# A helical minibinder for a multi-ubiquitin domain-containing protein

The starting design was a 66-residue minibinder that laid two helices across the strands and loops of its target, a multi-ubiquitin domain-containing protein from Micrococcales. All structures and binding changes here were computed by prediction, not measured.

Target sequence: MSAEASKKPDNPSTYEIVVNGQLKEVPAATVTYASVGAIAFPEHAGNGDITFVITYRKAHEPKEGSLTEGGTVEVKHRGTVFNVTFTRRS

Starting design: SEIDYEYFYKKIKKVVGILLEDGDDDDIIEIMQEYLKNNGLDSEEDRRLLKETVEEIIKEEREKRQ

Folding the sequences together gives this model.
């Protein structure tokens, strides 16, 4: 029995990113702090008591760094990597 | 645990295959160890096994693509 849970990129407007080691899709190259946080922790999306701590690499210039509130990242079609954790605001 | 190692291995292989497209071998191991950690599998034995597995996958995939 062959593997059937494969996902193939056949739409150039879809971008494949890695968030906390898991493959995710986004519809545009520009991703926001809020969108990446919600992808990683949907249960904390829009929660004002939560601050996400987001780092990225393998993006377009800058190739790596931190994604903070109000910031964006330009992702590659495939392979941009995000690490996301969270903390509660004081 | 709901995740068996064979299923987890197949998911790692898929992600590694995508990451190889830009050729950053050293980063791939680090990225996959964070994934392991995020899934609660962060013992020294798990990290060592993952590193060895990722290195093998990288070698196999590069040979296939050349």
């Amino acid at each position: 029995m062959s593997a059937e849970a494969s996902k193939k990129p056949d739409n150039p407007s879809t971008y494949e990113i890695v968030v906390n080691g898991q493959l995710k899709e986004v519809p545009a190259a520009t991703v926001t702090y809020a969108s990446v946080g919600a992808i990683a922790f949907p249960e904390h999306a829009g929660n004002g008591d939560i601050t996400f701590v987001i780092t990225y690499r393998k993006a377009h210039e800058p190739k790596e760094g931190s994604l903070t509130e109000g910031g964006t990242v330009e992702v590659k079609h495939r392979g941009t990597v995000f690490n996301v954790t969270f903390t509660r605001r004081s | 645990s709901e995740i068996d190692y064979e299923y987890f291995y197949k998911k790692i292989k898929k992600v590694v295959g995508i990451l190889l497209e830009d050729g950053d071998d050293d980063d791939i191991i680090e990225i996959m160890q964070e994934y392991l950690k995020n899934n609660g599998l962060d013992s020294e034995e798990d990290r060592r096994l993952l590193k060895e597995t990722v290195e093998e996958i990288i070698k196999e995939e590069r040979e296939k693509r050349q």

On helix 1, binder K14, V15 and I18 covered target V18 and L23, while binder E21 and D22 formed salt bridges with target R78 and K76. On helix 2, binder D27 paired with target R57 and K58, and binder I31, Y35 and N38 ran from target V81 to the turn at N20 and G21.

Each step mutated the baseline, the best design so far. From here on, residues belong to the binder unless marked as the target's.

## The two helical faces

The first step combined I18M and E30W. I18 had rested on target L23 and R78, and E30 had grazed target R57. Predicted binding fell sharply, and no reliable pose emerged. Either flexible methionine or bulky tryptophan may have fitted poorly.

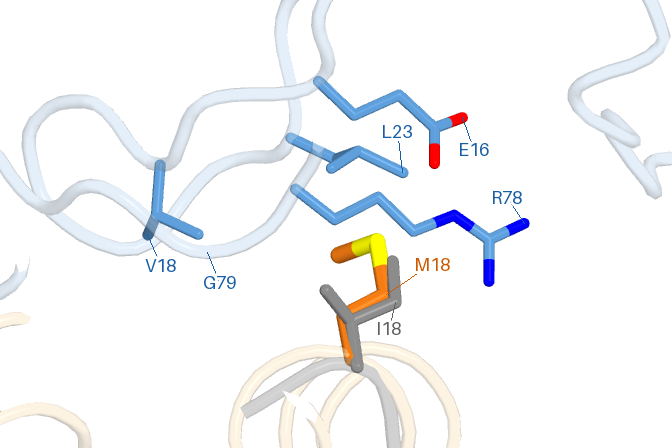
I18M overlaid on the earlier pose near target L23 and R78, with the old side chain gray, the new one orange and target residues blue. Here and below, any dashes link polar atoms that lie close in one sampled model; the text follows the consensus of the predictions, so the two can differ.

Next came L19N, E30K and Y35F. L19 had brushed target V18, G79 and V81, E30 lay by target R57, and Y35 covered target G21 and Q22. The set was predicted to impair binding severely, leaving the placement uncertain. A polar group in a greasy spot, or lysine beside arginine, could explain it.

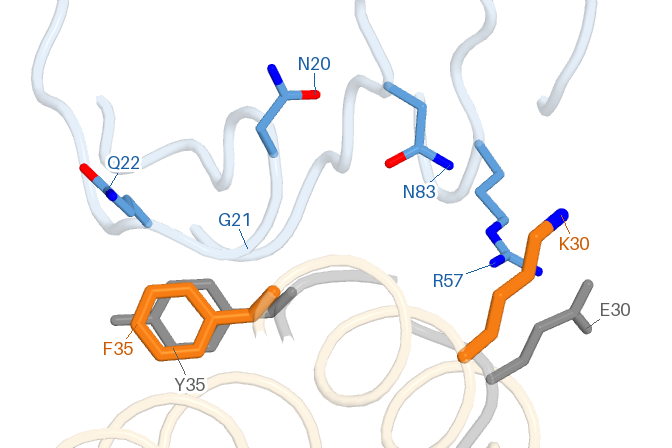
Y35F and E30K overlaid on the earlier pose, with target N20, G21, Q22 and R57.

Y35F was then paired with E30D, at those same contacts. Predicted binding held steady. D30 still grazed target R57, and F35 covered target N20, G21 and Q22. The tyrosine hydroxyl seemed dispensable, pointing to the other two mutations for the previous loss.

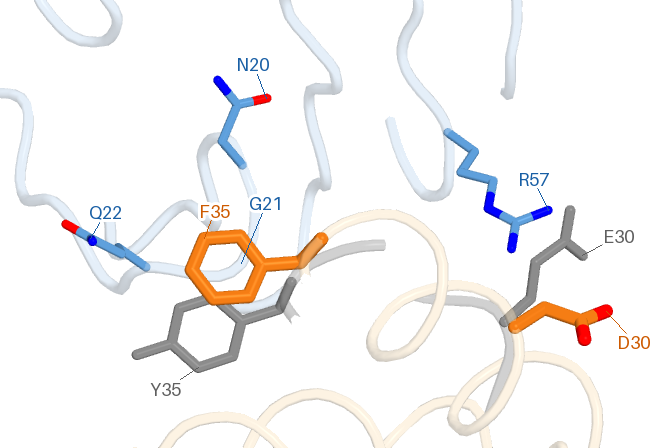
Y35F and E30D beside target N20, G21, Q22 and R57.

V15E changed a residue seated on target V18, while D24N changed a loop residue with no lasting contact. The pair was predicted to impair binding heavily, and the model could not settle on a pose. Burying a charge against valine was the likelier cost.

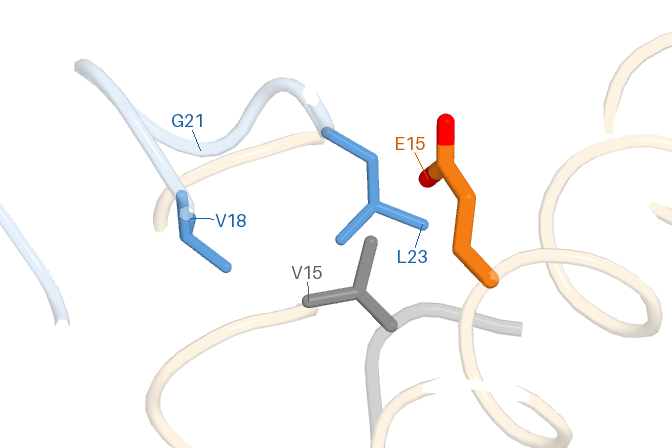
V15E near target V18, G21 and L23.

The following step made E6P, away from the interface, E30G, at the edge of target R57, and I31T, where isoleucine lay against target R57 and V81. Modelled binding was essentially unchanged. G30 lost its contact, but T31 hydrogen-bonded to target R57, perhaps offsetting the lost packing.

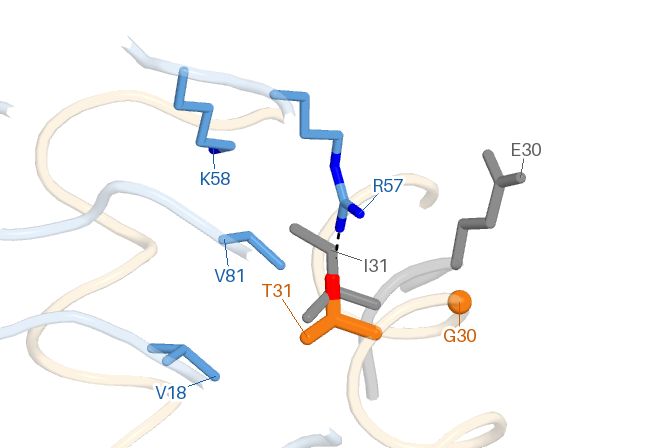
I31T and E30G near target R57, K58 and V81.

D22V and Y35I replaced the salt-bridge partner of target K76 and the ring over target G21 and Q22. Together they were predicted to impair binding, with no dependable pose. Losing the charge pair may have mattered, or branched isoleucine may have covered the turn less well than a flat ring.

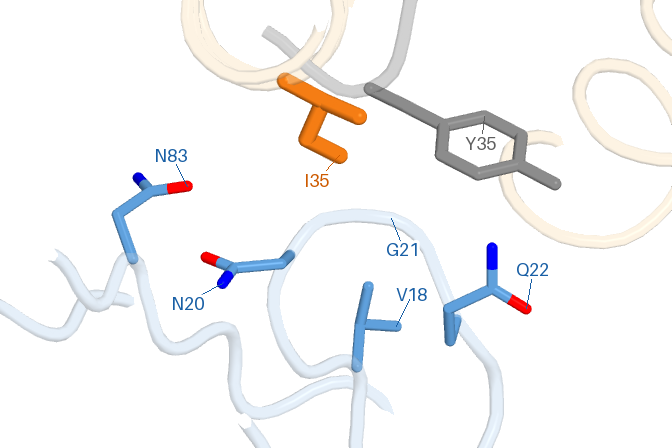
Y35I beside target N20, G21 and Q22.

L19W and E30R enlarged two light contacts, the first with target V18, G79 and V81, the second with target R57. Predicted binding dropped steeply, and no trustworthy pose remained. Tryptophan may have crowded the interface, and a positive charge again faced target R57.

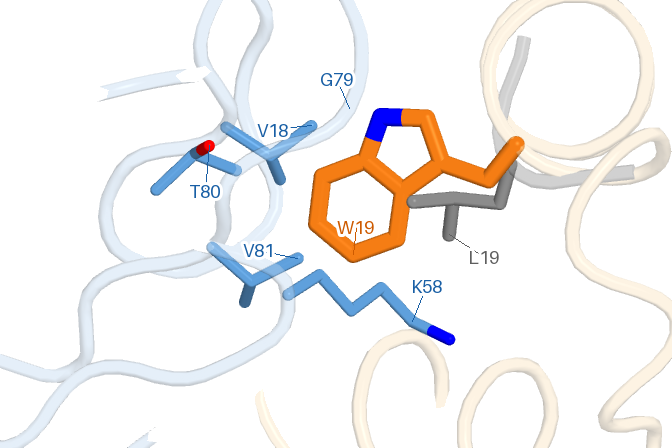
L19W overlaid on the earlier pose, near target V18, K58, G79 and V81.

I18L and N38L put leucines where the old residues had met target L23 and R78, and target N20, respectively. The prediction hardly moved. L18 now lay on target E16 and R78, and L38 stayed on target N20, so both sites apparently accepted a medium-sized aliphatic group.

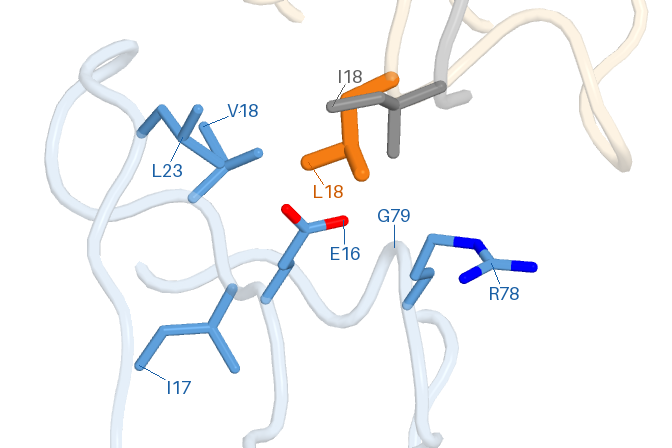
I18L among target E16, L23 and R78.

## Around target R57 and K58

K11D, D27E and S43T came together, and only D27 had held steady contacts, its salt bridges to target R57 and K58. This combination was predicted to improve binding, and all three mutations entered the baseline. E27 kept both bridges, D11 brushed target Q22, T43 stayed clear, and N38 gained packing on target T85. Longer reach at 27 or added negative charge may have helped, though neither was isolated.

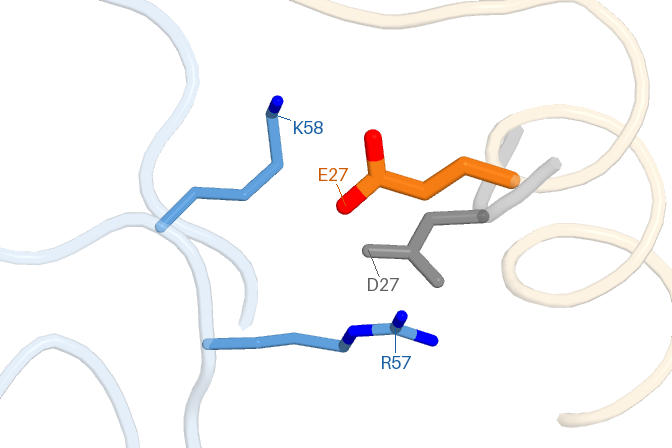
D27E facing target R57 and K58.

On that baseline, I31V shortened the residue lying on target R57 and V81, and N39R changed one without a steady partner. The model predicted impaired binding. V31 retained only target V81, R39 grazed target Q22, and N38 left target T85, although E27 added packing on target K58. Thinner packing at 31, with no hydrogen bond in exchange, was a plausible cause.

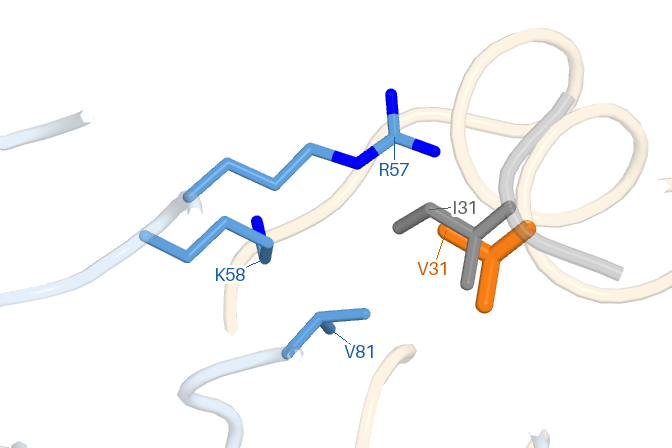
I31V near target R57, K58 and V81.

N39R was tried again with I18V and N38A, which trimmed residues touching target L23 and R78, and target T85. No real change in binding was predicted. V18 kept both partners, A38 met target N20, and R39 again grazed target Q22. That tolerance cast further suspicion on I31V.

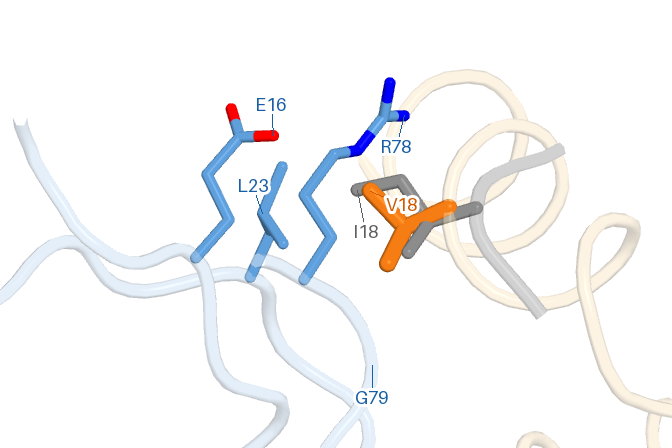
I18V beside target L23 and R78.

E27L and E30Q removed two acids, both by now bridged to target R57, with E27 also reaching target K58. They were predicted to impair binding. L27 merely leaned on target R57, and Q30 scarcely reached it. D22 lost a backbone hydrogen bond to target K58, and I31 and N38 lost some packing. This basic patch seemed to prefer an acid nearby.

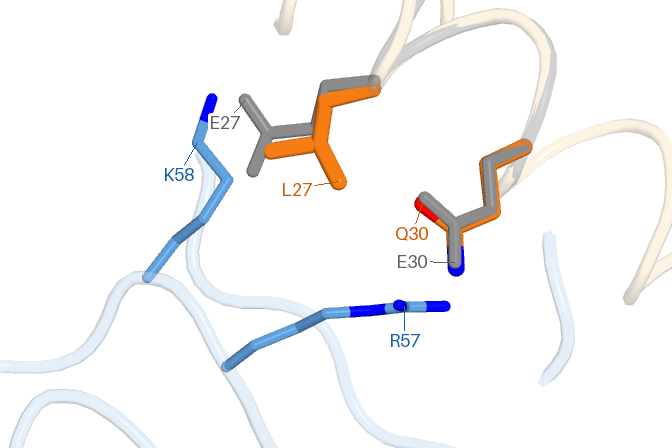
E27L and E30Q by target R57 and K58, with the old binder overlaid on the new pose.

## Helix 1, the loop and the target's N20 turn

V15T, L19P and E21A altered three contacts: V15 with target V18, Q22 and L23, L19 with target K58, and the E21 salt bridge with target R78. A large loss of binding was predicted, without a credible pose. Proline probably distorted the helix, though the added polarity and missing bridge could also have contributed.

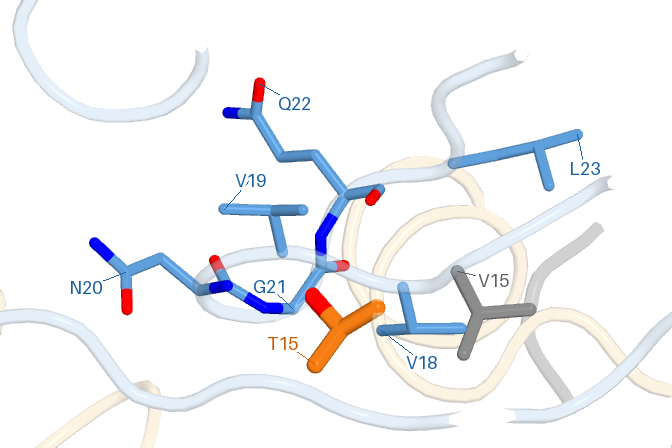
V15T overlaid on the earlier pose, near target V18, Q22 and L23.

G23Y and E34L changed two residues that had only skimmed the target, G23 at target K58 and E34 at target N83. The pair was predicted to improve binding greatly and was carried forward. Y23 lay against target K58 and V81 and hydrogen-bonded to the backbone of target G79, while L34 covered target N20 and N83.

Nearby, D22 settled on target K58, N38 packed against target N20, and Y35 traded packing on target N20 and G21 for a backbone hydrogen bond with target N20. E27 lost its bridge to target K58. Filling two underused sites apparently outweighed those losses.

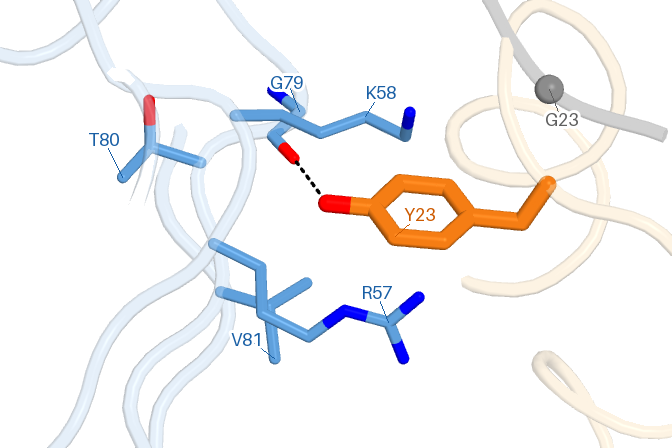
G23Y among target K58, G79 and V81.

## Helix 3 and the main contact face

E45A and E63A removed two acids on helix 3, neither in steady contact with the target. Binding was predicted to be strongly impaired. The alanines made no contacts either. Y35 regained target G21, while N38 lost its hydrogen bonds to target N83 and V84 and its packing on target T85. The contacts did not explain how such distant mutations acted.

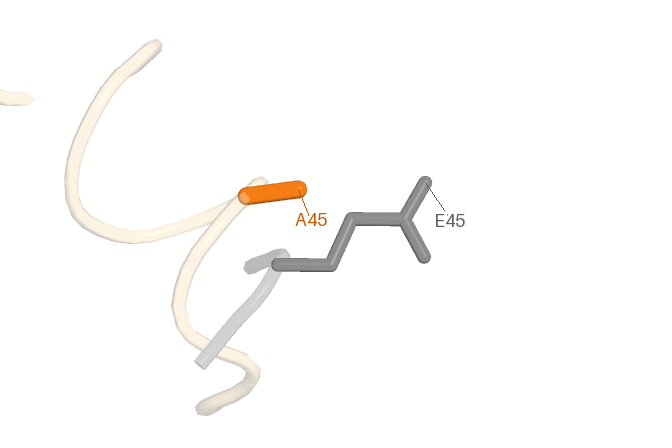
E45A, with no target residue close enough to be drawn.

Then came I18V, L34E and N39R. I18 had touched target E16, L23 and R78, L34 target N20 and N83, and N39, faintly, target F41. The prediction was a major impairment of binding. V18 lost target E16, R39 found no partner, and E34 bridged to target R57. The Y35 backbone bond to target N20 disappeared, as did the N38 bond to target V84 and D22 packing on target K58. Since I18V and N39R had been tolerated earlier, losing leucine was the likeliest cause, and a salt bridge seemed a poor substitute.

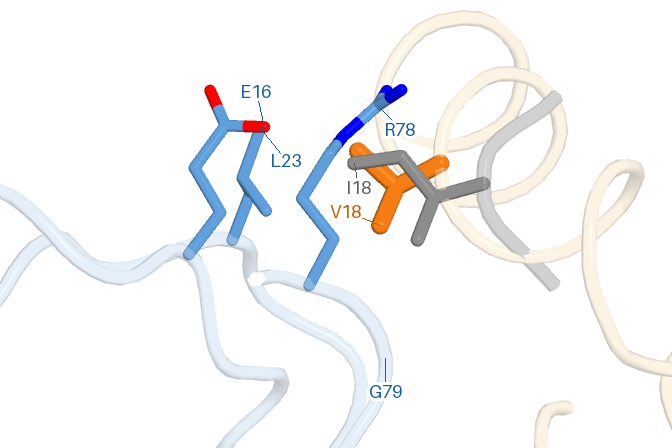
I18V near target E16, L23 and R78.

V15L, Y23E and E30W changed the valine on target V18 and L23, the tyrosine on target K58, G79 and V81, and the light contact with target R57. They were predicted to impair binding drastically, and the pose became unreliable. Glutamate presumably could not replace the ring's packing, but either larger residue might also have interfered.

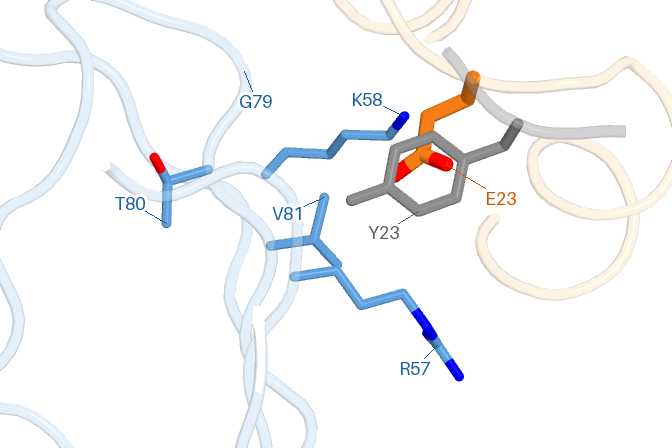
Y23E overlaid on the earlier pose, near target K58, G79 and V81.

## The interface as a whole

The best design carried K11D, G23Y, D27E, E34L and S43T. It had a confidently modelled interface and was predicted to bind far better than the start.

Final design: SEIDYEYFYKDIKKVVGILLEDYDDDEIIEIMQLYLKNNGLDTEEDRRLLKETVEEIIKEEREKRQ

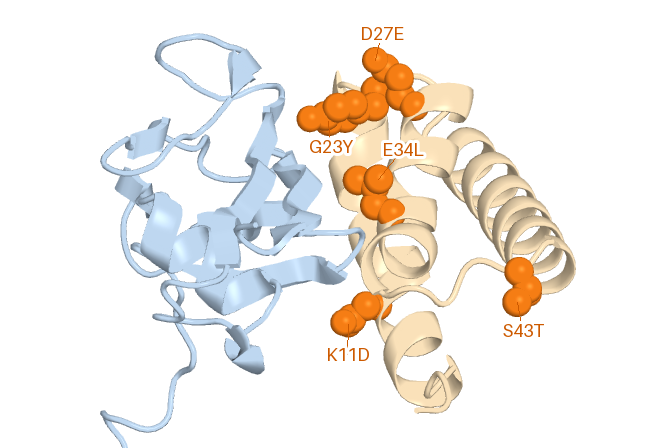
The final complex, with the target pale blue, the binder pale orange and the side chains that differ from the start as orange spheres.

The predictions favored close packing across the target's strands, edged with hydrogen bonds. On helix 1, that meant K14 and V15 over target L23 and V18, and an aliphatic residue at 18 beside target R78. In the loop, it meant tyrosine at 23, reaching target K58, V81 and the G79 backbone. On helix 2, it meant isoleucine at 31 over target V81, leucine at 34 over target N20 and N83, and an aromatic ring at 35. N38 hydrogen-bonded to target N20, N83 and V84, although earlier baselines had tolerated its replacement.

The predictions also favored keeping an acid near target R57 and K58, and retaining the helix 3 glutamates. They disfavored designs with positive or bulky residues at 30, valine at 31, glutamate at 23 or 34, or any tested replacement of V15 or L19. Because these mutations always came in groups, each preference remained an inference.